The target was prophage Lp1 protein 51 from Lacticaseibacillus, or possibly one domain of it. Its binding site combined several strands with neighbouring loops, presenting hydrophobic, polar and acidic side chains to two helices of a 72-residue minibinder.

Target sequence: MNAFYDFRFLDKKPTDIDPLAHVKTRDVGIPEKVKLSESIPFANTTFDFSSIYGGQKYNERTIKYVINVVGTDTGDQVTVHRIKTRLINWIMGANTKQPLYDDKYPDYYFLAEAQSNNSFEDDTYTGELTVSFTCYPFMIKRNAEGDDDWDSFDFYGGVAQSVDYVVNGSNNIALINPSATSVSCTVTITGGPISLTVDGVKYALSAGINTDIVLPNGNVNLLASGNGTIHFDWHREVI

Starting binder sequence: DDFDDDDGADNENETDEEIAERARRIERRAGGNATPRQFRVLVSLLRRARDSEVRHFIFHLLFEFARQLRSQ

Predicted structure:
């Protein structure tokens, strides 16, 4: 049985809004690089300074869907517009970016907010609704790194690594963040407080859950000092 | 007209393959111009179809018929 791939937003698909609605097309855009450019006096070119601080930044991603709608009888434009209104109310129902799951990207999700520039074209008893989402630039992996769930492991780009460590005095830790960018990591500690240095940035962490630890992309060298256990929880972010 | 040349009675237990075959019969009979009865049957089939490819085919037919009506 063949299927076209849907999307889910705010816990619903277009067909959950109405069975007379159906995703026609999708366009998952690629985020553009942010460029900081400077003209140098007496040079015949400009220089790009965008990578000087913390790596390459990206503009927000756009995802577009075209949703087909049909009426219940020839000439039934009323039902077409009623379905359109329900679709728009659903998609516009959040004031912040929310998870968007697209079936063509089963390992990832997007953080998406609907744009206000939706368009609708109708004909005798059909309609096409174009909706656009403004998204956080990166796709976020659904499962955390170091997850040992075999079914969720991405054999093409996956990284097998330990994310749990015992610290007795001092421990050097090497993690791989295969993301396109630095990500926020949640560090959970049992036992005493642990001082954690992440590629030269020092954090004084307490027992329990610690947030807002930045994990740089690529190979990450950490030094943990103290006594206890330490668990790293982060999600890969890719273009 | 009590006789429906395009299909039998609606059946909630129809498979998507059966739904697709009924939609294909309507396509052949309509010749680009669906009658109101044929349209209502296609809409009923669409409400019951679960397979995305079958749903896409029915949407395609309904959109094609709309284009034909406009051009006449």
């Amino acid at each position: 049985m063949n299927a076209f791939y849907d999307f889910r937003f705010l816990d619903k698909k277009p067909t959950d809004i109405d069975p007379l609605a159906h995703v026609k097309t999708r366009d998952v855009g690629i985020p553009e690089k942010v460029k900081l450019s400077e003209s140098i006096p007496f040079a015949n070119t400009t220089f790009d300074f965008s990578s000087i601080y913390g790596g390459q930044k990206y503009n927000e991603r756009t995802i577009k869907y075209v949703i087909n709608v049909v009426g219940t009888d020839t000439g039934d434009q009323v039902t077409v517009h009623r379905i359109k209104t329900r679709l728009i109310n659903w998609i516009m129902g959040a004031n912040t970016k929310q998870p968007l799951y697209d079936d063509k990207y089963p390992d990832y999700y997007f953080l998406a907010e609907a744009q206000s520039n939706n368009s609708f074209e109708d004909d005798t008893y059909t309609g096409e609704l174009t909706v656009s989402f403004t998204c956080y630039p990166f796709m976020i992996k659904r499962n955390a790194e170091g997850d040992d769930d075999w079914d969720s492991f991405d054999f093409y780009g996956g990284v097998a690594q330990s994310v749990d460590y015992v610290v007795n005095g001092s421990n050097n830790i090497a993690l791989i963040n295969p993301s396109a960018t630095s990500v926020s990591c949640t560090v959970t500690i049992t036992g005493g407080p642990i001082s954690l240095t992440v590629d030269g940035v020092k954090y004084a962490l307490s027992a329990g859950i610690n947030t807002d630890i930045v994990l740089p992309n690529g190979n990450v060298n950490l030094l943990a000092s103290g006594n206890g256990t330490i668990h790293f929880d982060w999600h890969r972010e890719v273009i | 007209d009590d006789f429906d040349d395009d299909d039998g009675a609606d059946n909630e237990n129809e498979t998507d393959e059966e739904i697709a075959e009924r939609a294909r019969r309507i396509e052949r009979r309509a010749g680009g111009n669906a009658t109101p009865r044929q349209f209502r049957v296609l809409v009923s089939l669409l409400r019951r179809a679960r397979d995305s490819e079958v749903r896409h085919f029915i949407f395609h037919l309904l959109f094609e018929f709309a284009r034909q009506l406009r051009s006449q």

All structures and effects on binding came from a prediction model and are informed guesses rather than measurements. Mutations refer to the binder, and the parent is the best design at the time, initially the starting sequence.

## P36M/F39L/F65L

In helix 2, P36 grazed target D73, and F39 lay against target D73, T74 and Y125. F65, in helix 3, had no consistent partner. Predicted binding was greatly reduced, and the model could not place the mutant reliably. Leucine may have filled the space beside Y125 poorly, although the mutations were not tested separately.

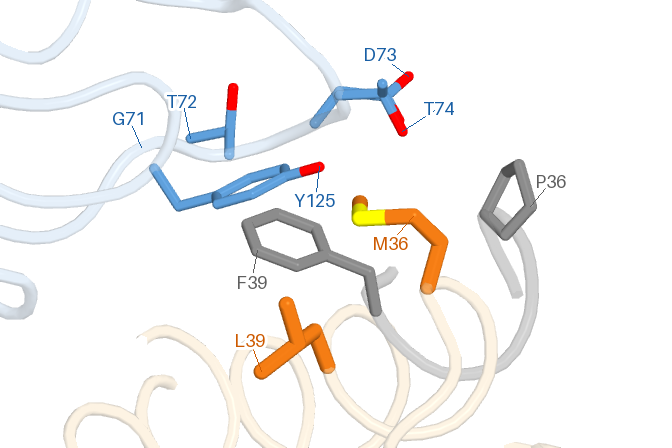
F39L and P36M near target D73, T74 and Y125, with old side chains in gray, new ones in orange and target residues in blue. The close-ups each come from a single predicted structure, whose polar contacts are dashed; a bond that most other predictions lack is treated as absent in the text.

## F59T/A66V

In helix 3, F59 spanned target L20–H22 and N68–V70, while A66 met target Y125. By the model, this mutant was far less likely to bind and had no dependable pose. Loss of the broad aromatic contact in this setting, crowding by valine, or both could have been responsible.

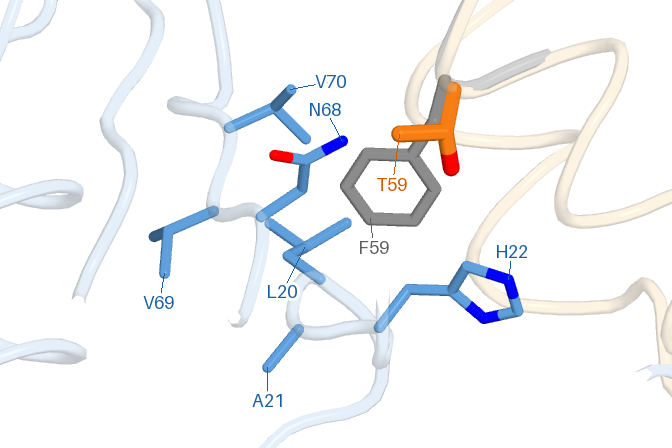
F59T on the parent's pose, with target L20–H22 and N68–V70.

## E53D/R55K

Early in helix 3, E53 touched target N2, and R55 hydrogen-bonded to the backbone of target P19 and A21. Predicted binding fell sharply, leaving the complex unresolved. Both charges were preserved, so reach and geometry probably mattered: aspartate is shorter than glutamate, and lysine lacks arginine's planar array of hydrogen-bond donors.

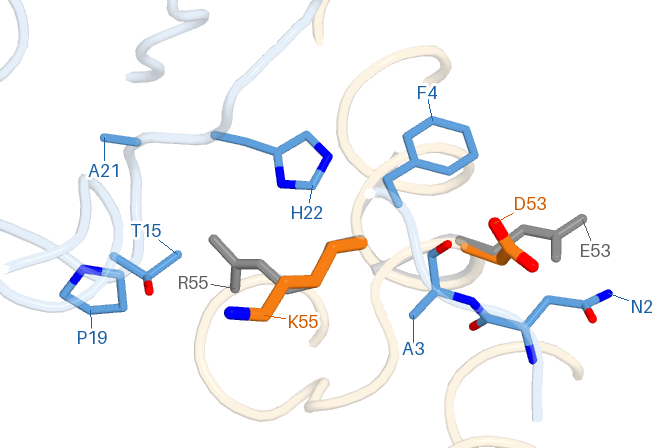
R55K and E53D on the parent's pose, near target N2, P19 and A21.

## L46W/F63H/R67K

L46, in helix 2, contacted target L20. In helix 3, F63 covered target N68, V70, T126 and E128, whereas R67 made no lasting contact. The model rated binding far less likely and found no convincing arrangement. Tryptophan may have been too bulky beside L20, or histidine too polar against V70.

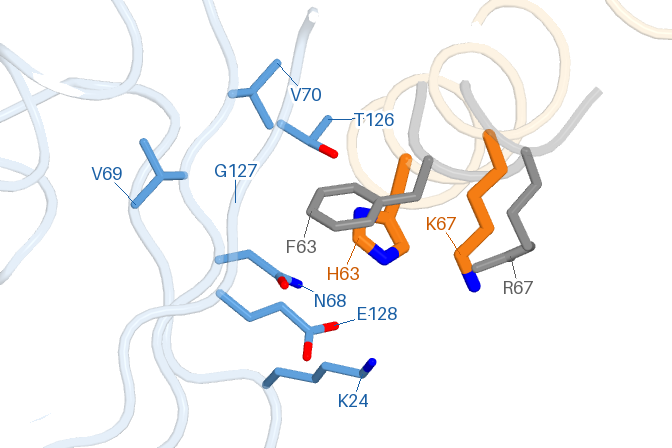
F63H and R67K near target N68, V70, T126 and E128.

## V43A/F59T

V43, in helix 2, rested against target L20 and T72, and F59 also reached L20 within its broad patch. Predicted binding was much weaker, with no reliable pose. Shrinking both residues without adding bulk elsewhere may have left too little buried surface.

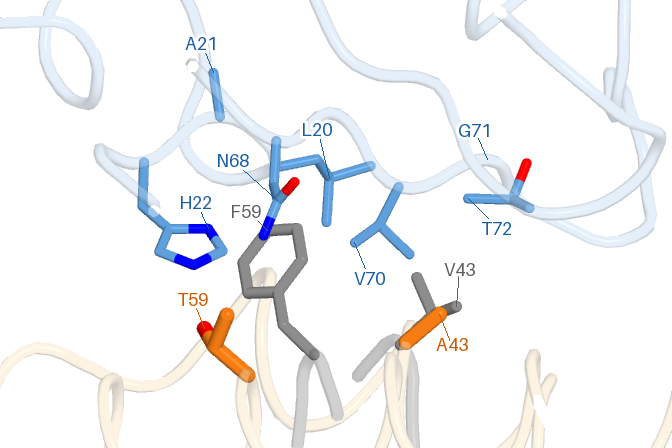
F59T and V43A near target L20, H22, V70 and T72.

## R40L/D51R/F63L

R40, in helix 2, formed a salt bridge with target D73. Loop residue D51 brushed target A3, and F63 sat over target V70 and its strand neighbours. This mutant was much less likely to bind, by the model, and its placement was uncertain. Losing the charge pair or the aromatic ring could explain this, though the charge reversal at 51 might also have contributed.

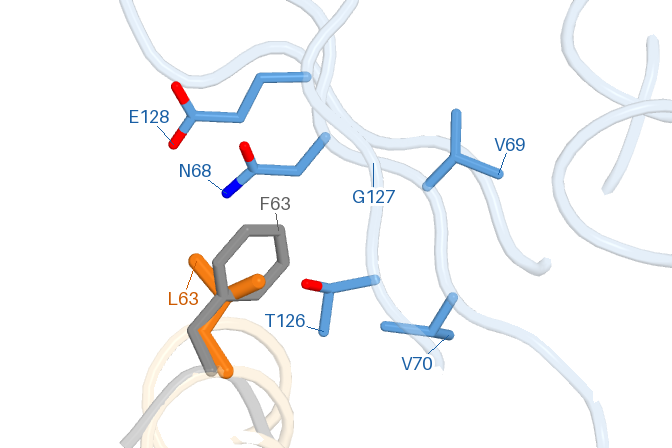
F63L on the parent's pose, with target N68, V70, T126 and E128.

## V43D/F65Y/A66L

V43 contacted target L20 and T72, A66 faced target Y125, and F65 had no regular partner. A large drop in predicted binding followed, and no credible complex emerged. Aspartate probably suited the surface near L20 poorly, since burying a charge is costly. Leucine, like valine earlier, may also have crowded Y125.

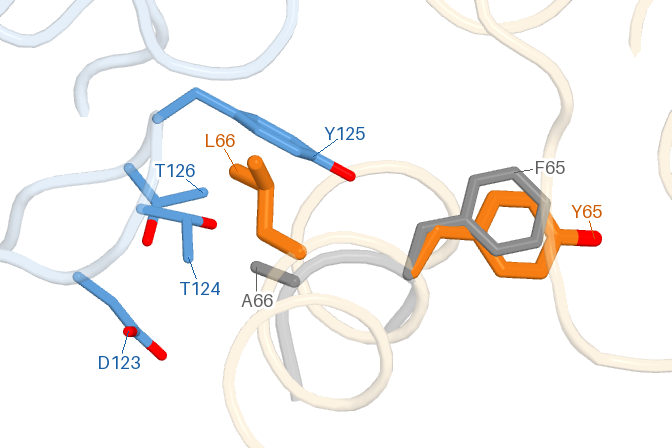
A66L and F65Y on the parent's pose, near target D123–T126.

## R47A/S52F

R47, in helix 2, lay along target L20, and S52, at the start of helix 3, touched target A3. Predicted binding was strongly reduced. With no trustworthy pose, it was unclear whether the shortened side chain, the added ring or their combination was responsible.

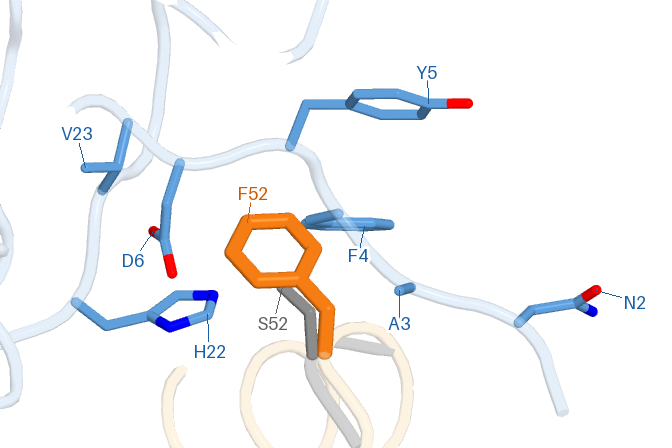
S52F on the parent's pose, near target N2–D6, H22 and V23.

## D16Y/L69M

D16, in helix 1, did not engage the target, while L69, in helix 3, contacted target Y125. Predicted binding was essentially unchanged, and neither mutation was kept. Y16 stayed unengaged, M69 reached target T74 as well as Y125, and binder H56 gained contact with target H22. Methionine apparently served as well as leucine, but the extra contacts brought no evident benefit.

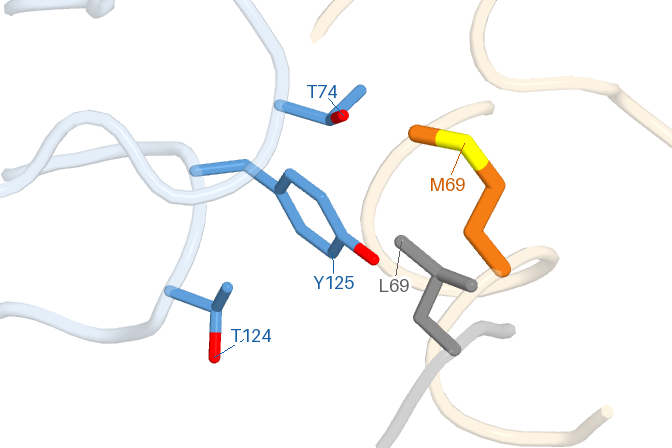
L69M beside target T74, T124 and Y125.

## S52P/E53Q/L62D

Along helix 3, S52 touched target A3, E53 met target N2, and L62 lay against target V70. The model judged the mutant far less likely to bind and could not settle on a pose. A charged aspartate against hydrophobic V70 was a plausible cause, although the other mutations could not be excluded.

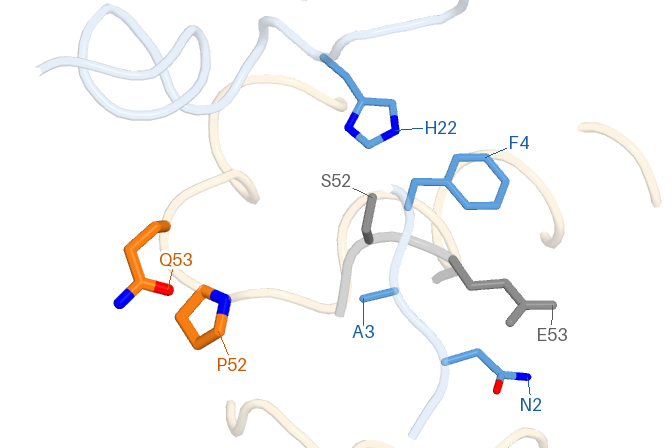
E53Q and S52P on the parent's pose, near target N2, A3, F4 and H22.

## F39W/V43A

F39 contacted target D73, T74 and Y125, and V43, one helical turn away, contacted target L20 and T72. Predicted binding improved, and this mutant became the parent. W39 retained the phenylalanine's partners, reached target V70 and hydrogen-bonded to the backbone of target G71. A43 touched only T72. Elsewhere, binder R47 and R55 gained packing against target P19 and binder H56 against target N2, while binder R70 lost its packing against target D123.

The indole offered more surface and an NH donor that phenylalanine lacks, and alanine may have made room for it. Neither mutation was tested alone.

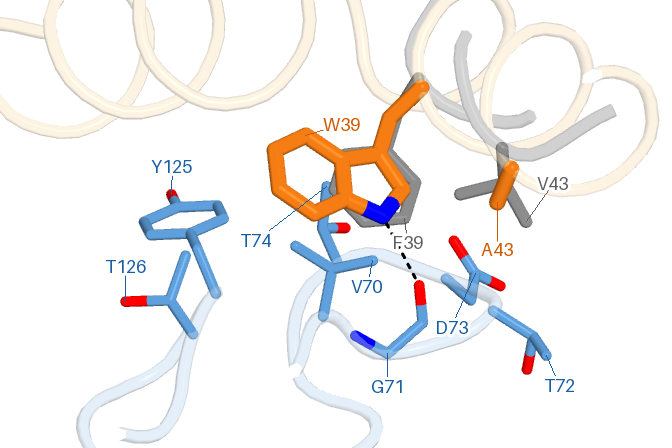
F39W and V43A beside target V70–T74, Y125 and T126.

## R55Q/F59E

In the new parent, R55 contacted target F4 and P19 and hydrogen-bonded to the P19 backbone. F59 covered target F4, L20–H22 and V70. Predicted binding dropped steeply, and the binder could not be positioned with confidence. Glutamine may have been too short to replace arginine, while glutamate brought charge to a largely nonpolar patch.

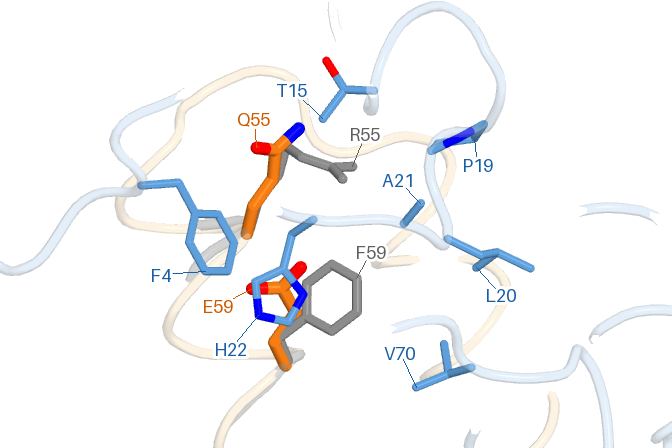
F59E and R55Q on the parent's pose, near target F4, P19–H22 and V70.

## E12P/S52Y/F59T

Loop residue E12 had no target partner, S52 hydrogen-bonded to the backbone of target F4, and F59 covered the patch around target H22. By the model, the mutant was more likely to bind, and all three mutations were carried forward.

P12 made no steady contact. Y52 lay against target Y5 and H22 and hydrogen-bonded to the backbone of target V23, while T59 touched only target H22 and N68. Binder H56 gained a hydrogen bond to H22 and left target N2. Binder R55 exchanged packing on target P19 for a bond to the A21 backbone, and W39 shifted from target V70 to T126.

F59T had appeared in two unfavourable mutants, so its effect seemed to depend on context. Here W39 and Y52 may have compensated for the lost ring, with the smaller threonine allowing a polar network around H22.

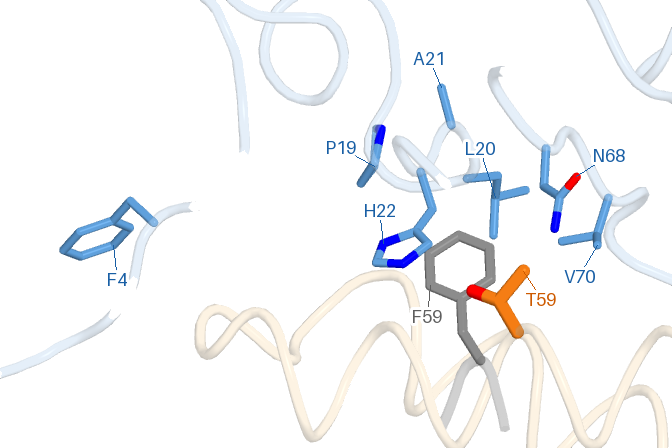
F59T near target L20–H22, N68 and V70.

## N13G/E21A

Neither loop residue N13 nor E21, in helix 1, contacted the target consistently. Predicted binding stayed about the same, and the parent was retained. The replacements were equally unengaged, which probably explained their lack of effect.

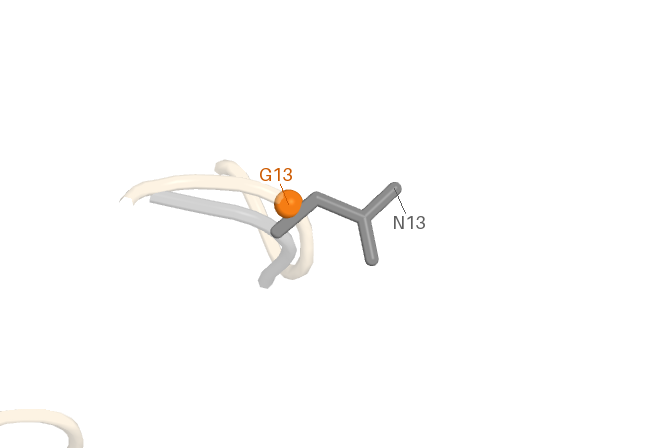
N13G, with no target residue close enough to be drawn.

## A9P/R47A/S71A

R47 lay against target P19 and L20, whereas A9, in a loop, and S71, ending helix 3, had no stable partners. The mutant was far less likely to bind, by the model, and lacked a dependable pose. R47A was the only mutation at a contact, but indirect effects of the others remained possible.

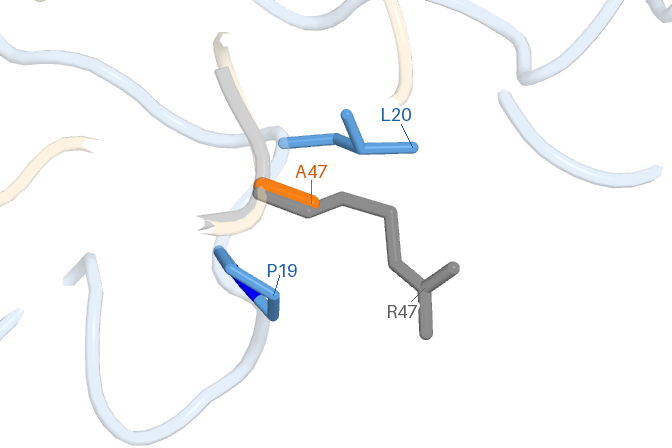
R47A on the parent's pose, beside target P19 and L20.

## A20L/E21A/R47A

A20 and E21, in helix 1, did not engage the target, while R47 contacted target P19 and L20. Predicted binding showed little change, so the mutations were not adopted. The helix 1 replacements stayed out of contact, and A47 kept only P19. Binder P36 lost contact with target T74, and H56 its packing against target H22. R47 was therefore apparently dispensable here, and the contacts did not explain why the preceding mutant fared so differently.

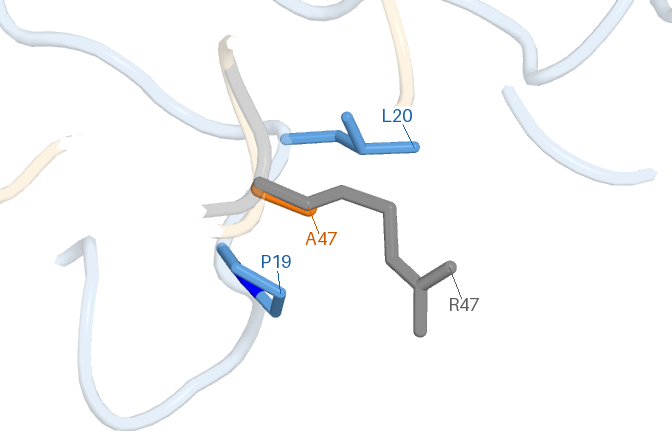
R47A beside target P19 and L20.

## What the predictions favoured

The best design was E12P/F39W/V43A/S52Y/F59T. It had a confidently modelled interface and was predicted to be far more likely to bind than the starting design.

Final binder sequence: DDFDDDDGADNPNETDEEIAERARRIERRAGGNATPRQWRVLASLLRRARDYEVRHFITHLLFEFARQLRSQ

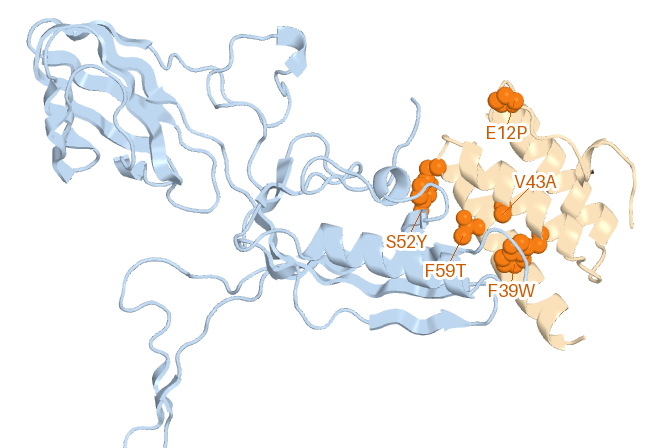
The final complex, with the target in pale blue, the binder in pale orange and side chains that differ from the start as orange spheres.

On helix 2, the predictions favoured a large aromatic donor, W39, between the target's G71–T74 loop and Y125, paired with a small residue at 43. On helix 3, they favoured Y52, H56 and T59 around target H22, with Y52 and R55 bonding to exposed target backbone. Binder L46 covered target L20, L62 and F63 covered target V70, and a small A66 and hydrophobic residue 69 met target Y125. At the edges, R40 and R70 paired with target D73 and D123.

The predictions disfavoured mutants with acidic residues at 43, 59 or 62, replacements for R55 or F63, larger residues at 46 or 66, or leucine at 39 or 40. Threonine at 59 was favoured only in the design that also carried W39 and Y52. Because every mutant combined several changes, these preferences remained inferences about combinations.